# Side-chain replacements in a nanobody against the ryanodine receptor Ryr

The starting design is a 116-residue nanobody modelled against the ryanodine receptor Ryr from Pseudomonadota, or possibly one domain of it.

Target sequence: MARATELLSDAVEAIARVNHDVWAAKRIAEGWRYGPQRDDTGKLHPDLVAYEHLNEGEKAYDRETAQVIVAELLRRGLIKPGGMA

Starting nanobody: EVQLVESGGGLVQAGGSLRLSCAASGSIFSKSIVGWYRQAPGKQRVVVASIFSTGVTAYSNSVKGRFTISRDNAKNTVYLQMNSLKPEDTAVYYCWLNTWIGEEYWGQGTQVTVSS

Backbone model:
């Protein structure tokens, strides 16, 4: 199963980006904005940047979520490995 | 560096519709978070809607279901379709752009006035 998700690595990265953006969009809608350090009173968060600007540790979290999603879609037969969808 | 120019504001009766547009200068628009804030008289500027380069959108609860944000990266333009307008939507509406590294840019604002 992990092997099929490797063949869809572009999809994993794209989903990871969307996963981050969903979180960030909700924070912005709640009044948060970017700040270099987290400040709950001021509603500032350092990760309110584009996914591409996150450090690798933060991206890895999103990628793990994306990998689980892709694996579930493969298990259900909703997508196929090898770039054919 | 990035300039934002809003248009489309005006006076409208409650229940009516308006469409705001914001044109951005420069090449960073397509990678940026863009959106709309508003400021009613005597109040703080608050978020209305945002749209990410991925197409992910979010809305404040007060406008959800009535307003729709969209973007056209080829025209460097973000739009806000405002339907079912209410007097409490009266505000100066500001275009907002946040670069992927956290820099913010603001437009000059466009007045929206909703009469009862």

Residues are numbered sequentially along each chain, without an antibody numbering scheme. All structures and changes in binding are computational predictions, unconfirmed by measurement.

The nanobody lies across a helical face of the target and a neighboring loop. Its CDR2 residues Phe52, Thr54, Val56 and Ala58 cover the target helix from Arg17 to Ile28, with Thr54 hydrogen bonded to target Asp21. Ile33 of CDR1, Val47 of the framework and Trp96 of CDR3 gather around target Ile28. Further along CDR3, Trp100 lies against target Ala50 and Glu52, forming a backbone hydrogen bond with the former, while Ile101 meets target His53.

Each mutant is compared with the parent sequence, meaning the best design up to that point.

## Tyrosine at 52, arginine at 102

With tyrosine in place of Phe52 and arginine in place of Gly102, the mutant scores far below the starting design. No reliable docking arrangement emerges. In the parent, Phe52 covers target Asp21, Ala24, Ala25 and Ile28, while Gly102 only grazes target Tyr34 and Val49. A buried hydroxyl or a bulky charge could each be costly, but their effects cannot be separated.

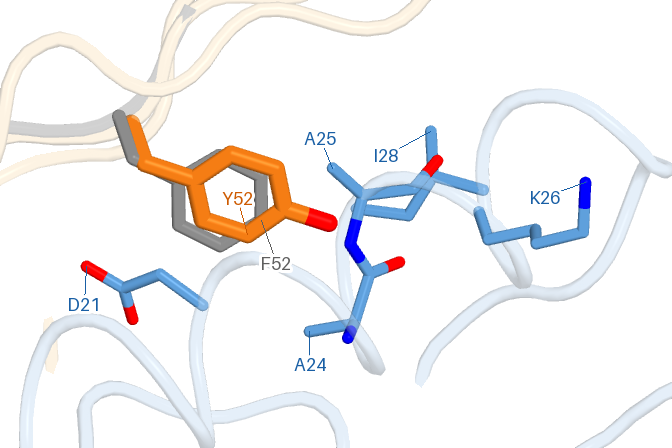
Tyrosine in place of Phe52, overlaid on the parent's pose near target Asp21, Ala24, Ala25 and Ile28, with the old side chain gray, the new one orange and target residues blue. Dashes in these pictures mark polar contacts in a single prediction; a bond that most other predictions lack is treated as absent in the text.

## Methionine at 98

Methionine in place of Asn98 leaves the modelled interaction essentially unchanged. The CDR3 asparagine skims target Tyr34 and Leu48, and methionine skims Leu48 and Val49. A hydrophobic side chain suits such neighbors, but apparently engages them too lightly to matter. Asn98 stays.

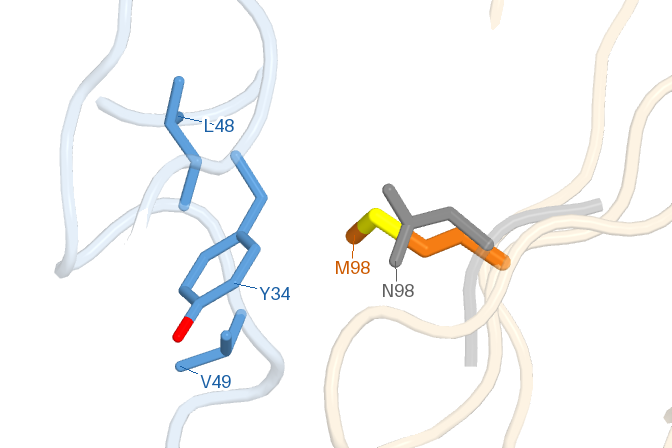
Methionine in place of Asn98, with target Tyr34, Leu48 and Val49.

## Proline at 101

Proline in place of Ile101 is favored by the calculation. Where isoleucine rests on target His53 alone, proline also reaches Tyr34 and Val49. Binder Ile33 gains contact with target Val49, and the backbone of binder Thr99 bonds to His53. In exchange, Trp96 leaves target Ile28 and Trp100 loses its backbone bond to target Ala50. The compact ring may seat CDR3 better against the target's loops. This mutant becomes the parent sequence.

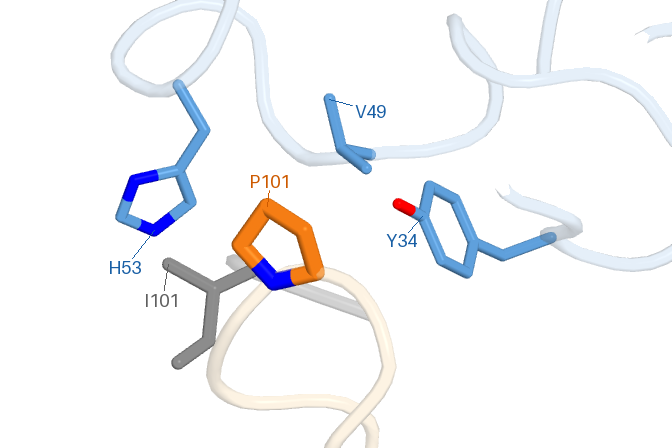
Proline in place of Ile101, with target Tyr34, Val49 and His53.

## Methionine at 52, glutamate at 100

When methionine stands in place of Phe52 and glutamate in place of Trp100, the modelled interaction gets stronger. Methionine keeps target Asp21, Ala24 and Ala25 but releases Ile28, which binder Ser50 and Trp96 now contact. Ser50 also hydrogen bonds to the backbone of target Ala25. Glutamate lies against target His53, as tryptophan does in the parent. A flexible chain at 52 may let its neighbors settle closer, though neither replacement is tested alone. Both are carried forward.

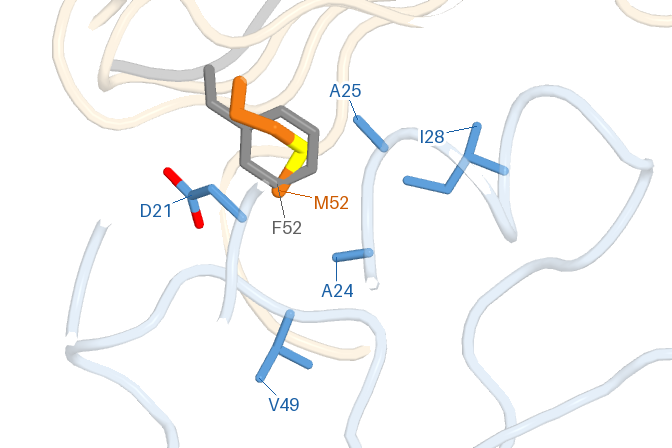
Methionine in place of Phe52, with target Asp21, Ala24, Ala25, Ile28 and Val49.

## Serine at 99

A mutant with serine in place of Thr99 scores level with the parent sequence. Threonine is only loosely in touch with target His53, whereas serine bonds to it through the backbone. That bond needs no particular side chain, and threonine's methyl group seems to matter little. The parent is retained.

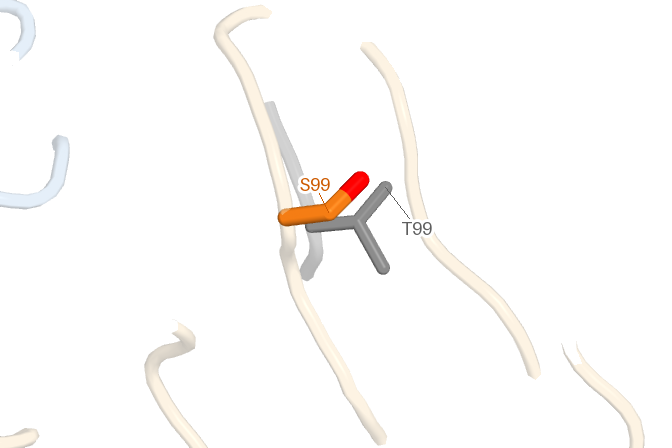
Serine in place of Thr99, with no target residue close enough to be drawn.

## Phenylalanine at 101

The calculation is indifferent to phenylalanine in place of Pro101. The aromatic ring keeps target His53 but gives up Tyr34 and Val49, and binder Ile33 and Ser50 lose contacts too. Meanwhile binder Glu100 gains hydrogen bonds to target Ala50 and His53, and binder Glu104 settles against target Arg33. Gains and losses appear to cancel, and proline stays.

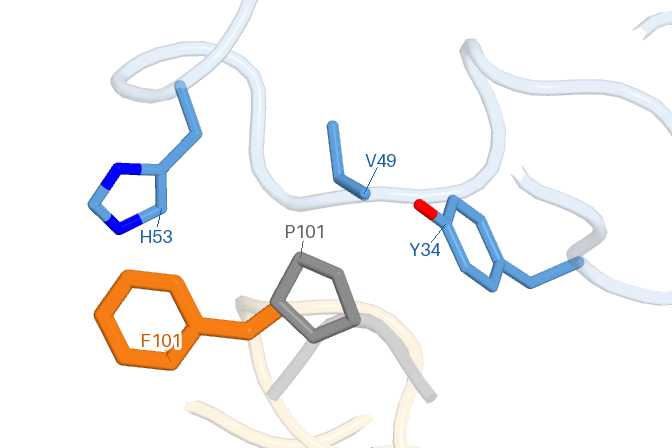
Phenylalanine in place of Pro101, with target Tyr34, Val49 and His53.

## Glutamine at 100

Glutamine in place of Glu100 makes no appreciable difference to predicted binding. Both side chains lie against target His53. Since they are similar in size and shape, the negative charge appears dispensable in this parent, which is kept.

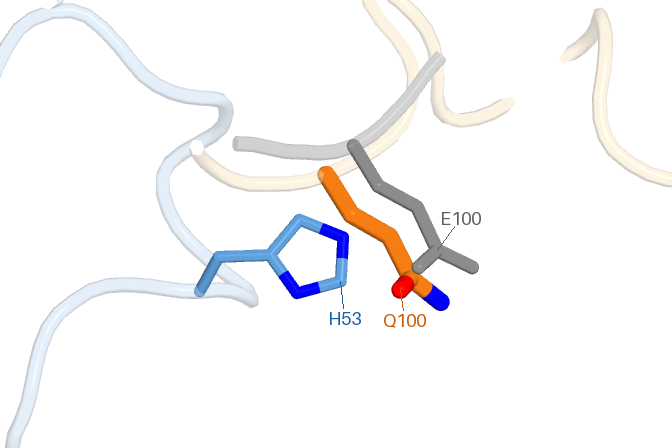
Glutamine in place of Glu100, with target His53.

## Arginine at 59, tyrosine at 102

Combining arginine in place of Tyr59 with tyrosine in place of Gly102 weakens the modelled interaction. Position 59 remains at the fringe, just brushing target Ala29. The new tyrosine rests on target Tyr34, which glycine scarcely reaches, so the contacts do not explain the decline. CDR3 may need glycine's backbone freedom, or the arginine may be responsible. Neither is adopted.

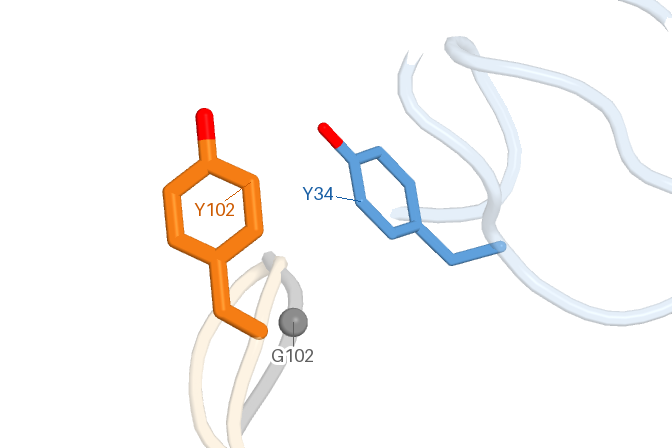
Tyrosine in place of Gly102, with target Tyr34.

## Asparagine at 53, leucine at 58, tyrosine at 102

Asparagine in place of Ser53, leucine in place of Ala58 and tyrosine in place of Gly102 are together strongly disfavored by the calculation. The mutant has no dependable pose. In the parent, Ser53 and Gly102 are marginal to the interface, but Ala58 sits directly on target Ala25. Leucine could crowd that close approach to the helix, although all three replacements add bulk.

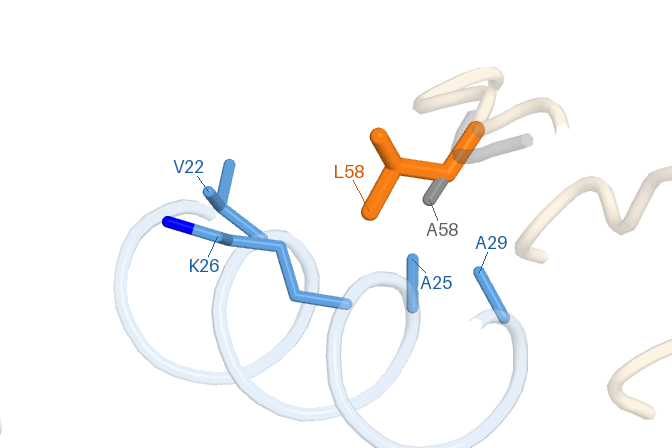
Leucine in place of Ala58, with target Val22, Ala25, Lys26 and Ala29.

## Glutamate at 50

With glutamate in place of Ser50, the modelled interaction gets much weaker. Serine's hydrogen bond to the backbone of target Ala25 disappears. Glutamate still touches target Ile28, and binder Ala58 now does too, but binder Ile33 loses that residue and Val47 loses both it and Ala29. A long, charged side chain probably disrupts this hydrophobic cluster, and it cannot donate a bond to a backbone carbonyl. Ser50 stays.

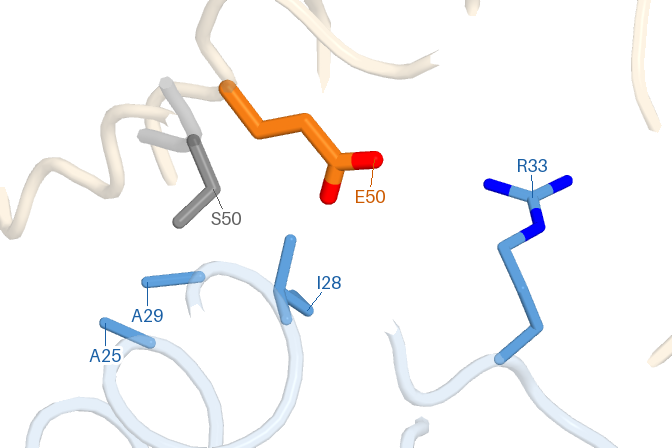
Glutamate in place of Ser50, with target Ala25, Ile28, Ala29 and Arg33.

## Valine at 33, aspartate at 100

The mutant carrying valine in place of Ile33 and aspartate in place of Glu100 scores below the parent sequence. Each side chain is one carbon shorter. Valine only brushes target Ile28 and Val49, which isoleucine contacts firmly, while aspartate trades packing against target His53 for a hydrogen bond. Reduced reach at either position could account for the loss, and both replacements are dropped.

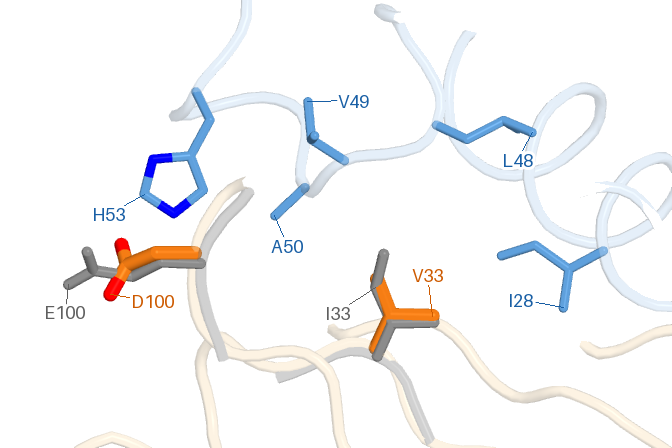
Valine in place of Ile33 and aspartate in place of Glu100, with target Ile28, Val49 and His53.

## Glutamine at 31, phenylalanine at 59

Glutamine in place of Lys31, paired with phenylalanine in place of Tyr59, is neither favored nor disfavored. Before and after, position 31 grazes target Ala50 and position 59 grazes target Ala29. Binder Thr54 gains a backbone hydrogen bond to target Asp21, without evident benefit. The lost charge and hydroxyl seem peripheral, and the parent stands.

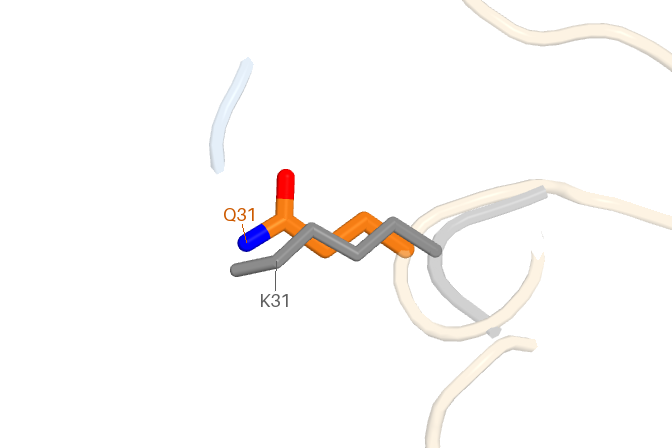
Glutamine in place of Lys31, with no target residue near enough to be shown.

## Asparagine at 56, methionine at 58, serine at 100

With asparagine in place of Val56, methionine in place of Ala58 and serine in place of Glu100, the mutant falls far below the parent sequence. Its position on the target is uncertain. The parent's Val56 covers target Asp21 and Val22, Ala58 meets Ala25, and Glu100 meets His53. Added polarity at 56, crowding at 58 and lost reach at 100 are all plausible causes.

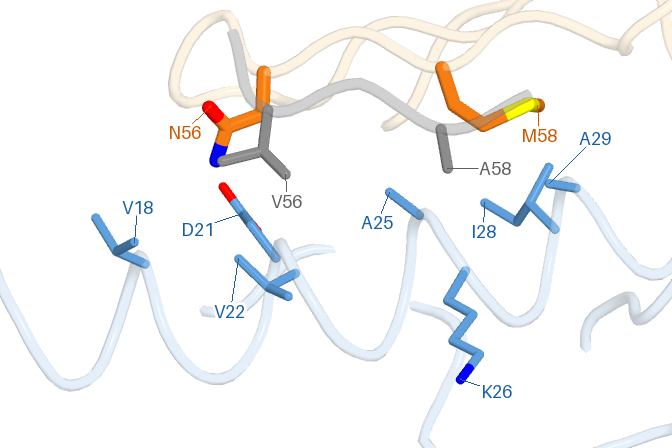
Methionine in place of Ala58 and asparagine in place of Val56, with target Asp21, Val22 and Ala25 among the residues drawn.

## Methionine at 53

Predicted binding holds steady with methionine in place of Ser53. Serine hardly touches target Asp21, whereas methionine extends to target Ala50. Binder Thr54 gains its backbone bond to Asp21, but a salt bridge between binder Glu104 and target Arg33 is lost. The exchange looks even, so serine remains.

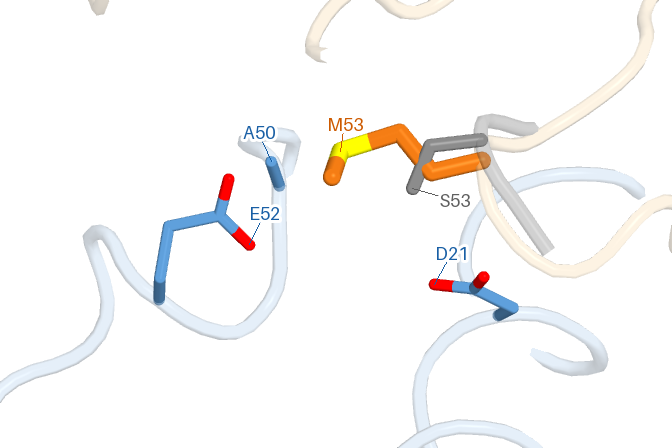
Methionine in place of Ser53, with target Asp21, Ala50 and Glu52.

## Histidine at 100

Histidine in place of Glu100 scores about the same as the parent sequence. It lies against target His53 just as glutamate does, and binder Thr54 again adds a backbone bond to target Asp21. As with glutamine, a neutral polar side chain of similar reach seems sufficient. Glutamate is kept.

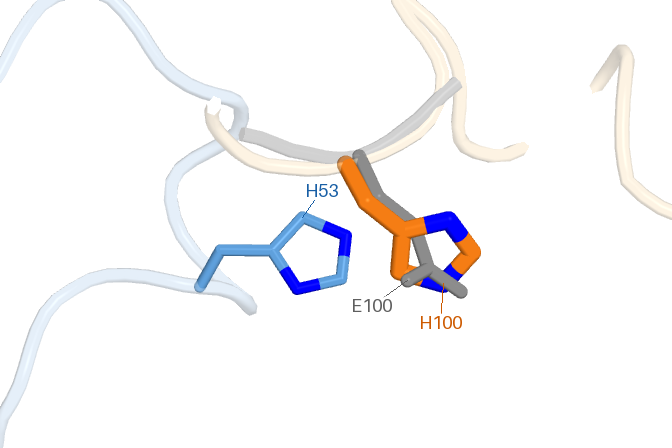
Histidine in place of Glu100, with target His53.

## Tyrosine at 33, methionine at 98, threonine at 101

Tyrosine in place of Ile33, methionine in place of Asn98 and threonine in place of Pro101 together strengthen the modelled interaction. Tyrosine gives up target Val49, keeps Ile28, and extends along the helix to Ala24 and Asp21, hydrogen bonding to the latter. Met98 only skims the target's loops, and Thr101 retains just His53 of proline's partners.

Elsewhere, binder Met52 reaches target Ile28, Thr54 forms its backbone bond to Asp21, and Glu100 bonds backbone to backbone with target Ala50. Binder Ser50 loses its hold on the helix. Tyrosine is an appealing explanation, since it offers both a nonpolar ring and a hydrogen bond donor, but its contribution is not isolated. All three replacements enter the parent sequence.

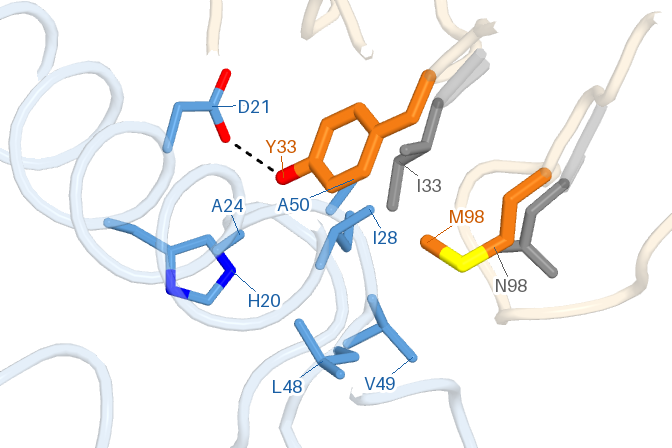
Tyrosine in place of Ile33 and methionine in place of Asn98, with target Asp21, Ala24, Ile28, Leu48 and Val49 among those drawn.

## Phenylalanine at 52, lysine at 100, threonine at 102

Phenylalanine in place of Met52, lysine in place of Glu100 and threonine in place of Gly102 give a mutant that the calculation heavily disfavors. Phenylalanine contacts the same helix residues as methionine. Lysine loses glutamate's packing and its backbone bond to target Ala50, leaving a backbone bond to His53. Thr102 gains target Val49 and binder Tyr33 gains Ala50, but Thr101 leaves His53 and Thr54 loses its backbone bond to Asp21. A poorer CDR3 fit is one possible reading. The parent is unchanged.

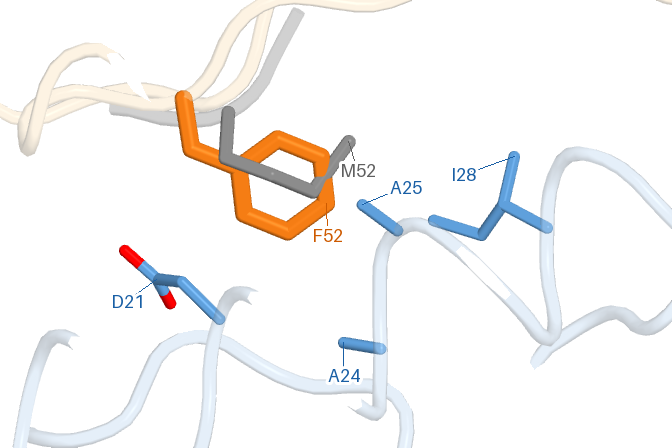
Phenylalanine in place of Met52, with target Asp21, Ala24, Ala25 and Ile28.

## Arginine at 54, phenylalanine at 102

A mutant bearing arginine in place of Thr54 and phenylalanine in place of Gly102 scores far below its parent. No convincing complex is obtained. Thr54 fits against target Arg17 and Val18 and bonds to Asp21 through both side chain and backbone. Arginine might crowd this site and repel Arg17, while phenylalanine might distort CDR3. Neither is retained.

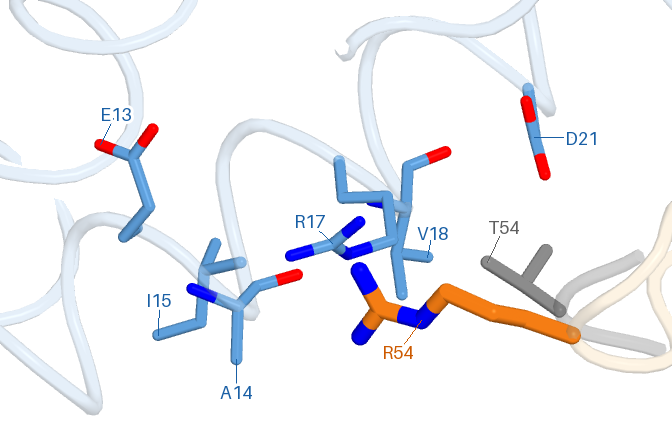
Arginine in place of Thr54, overlaid on the parent's pose, with target Arg17, Val18 and Asp21 among the residues drawn.

## Methionine at 54, valine at 58, tryptophan at 59

With methionine in place of Thr54, valine in place of Ala58 and tryptophan in place of Tyr59, the modelled interaction weakens sharply. Methionine preserves threonine's packing and backbone bond but lacks the hydroxyl that bonds to target Asp21. Valine adds target Ala29 to its contact with Ala25, tryptophan makes no lasting contact, and binder Met52 leaves target Ala24. The missing hydroxyl or the added bulk may be responsible. The parent stands.

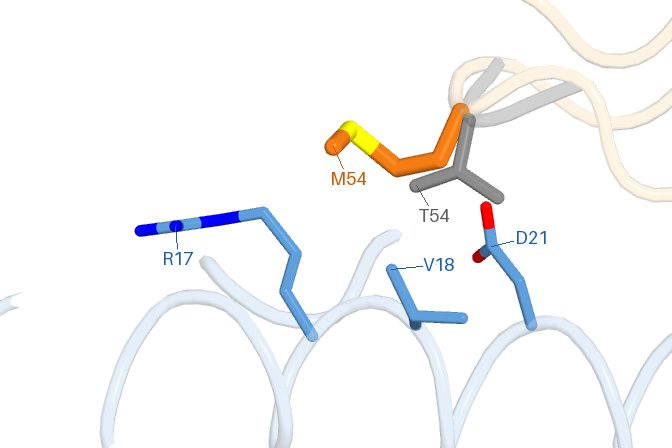
Methionine in place of Thr54, with target Arg17, Val18 and Asp21.

## What this target wants from a binder

The best design carries Tyr33, Met52, Met98, Glu100 and Thr101 as its differences from the start. It scores far above the starting nanobody, and its interface is predicted with confidence.

Final nanobody: EVQLVESGGGLVQAGGSLRLSCAASGSIFSKSYVGWYRQAPGKQRVVVASIMSTGVTAYSNSVKGRFTISRDNAKNTVYLQMNSLKPEDTAVYYCWLMTETGEEYWGQGTQVTVSS

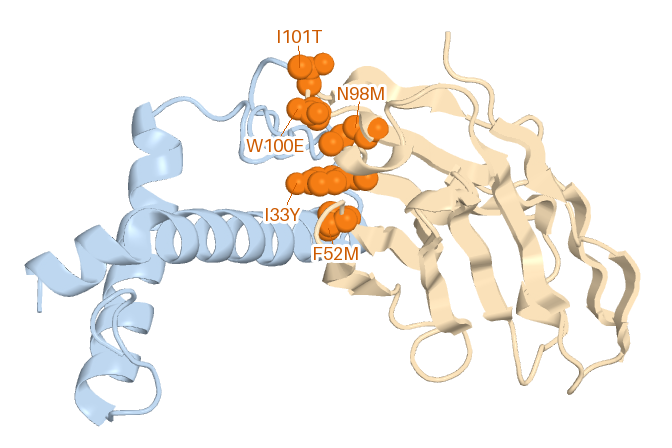
The final complex, with the target pale blue, the binder pale orange and side chains that differ from the start as orange spheres.

On the target helix, the predictions favor close nonpolar cover combined with hydrogen bonds to Asp21. Binder Tyr33 and the small Thr54 supply those bonds. Flexible Met52 spans the helix from Asp21 to Ile28, Trp96 adds to the cover of Ile28, and the compact Val56, Ala58 and Val47 meet target Val22, Ala25 and Ala29, respectively.

At the target's loops, the predictions allow more variety. Binder Glu100 engages target Ala50 and His53, although glutamine and histidine score equally well in an earlier parent. Position 101 accommodates proline, phenylalanine or threonine against His53. Binder Glu104 forms a salt bridge with target Arg33, and framework Trp106 rests against the same arginine.

The clearest thing to avoid is glutamate at binder position 50, which is strongly disfavored on its own. Every mutant that enlarges Thr54, Ala58 or Gly102, or shortens Glu100, also scores below its parent, though always alongside other replacements. The predictions therefore favor keeping positions 50, 54, 58 and 102 small, with a polar side chain at 100 long enough to lie against the target's His53.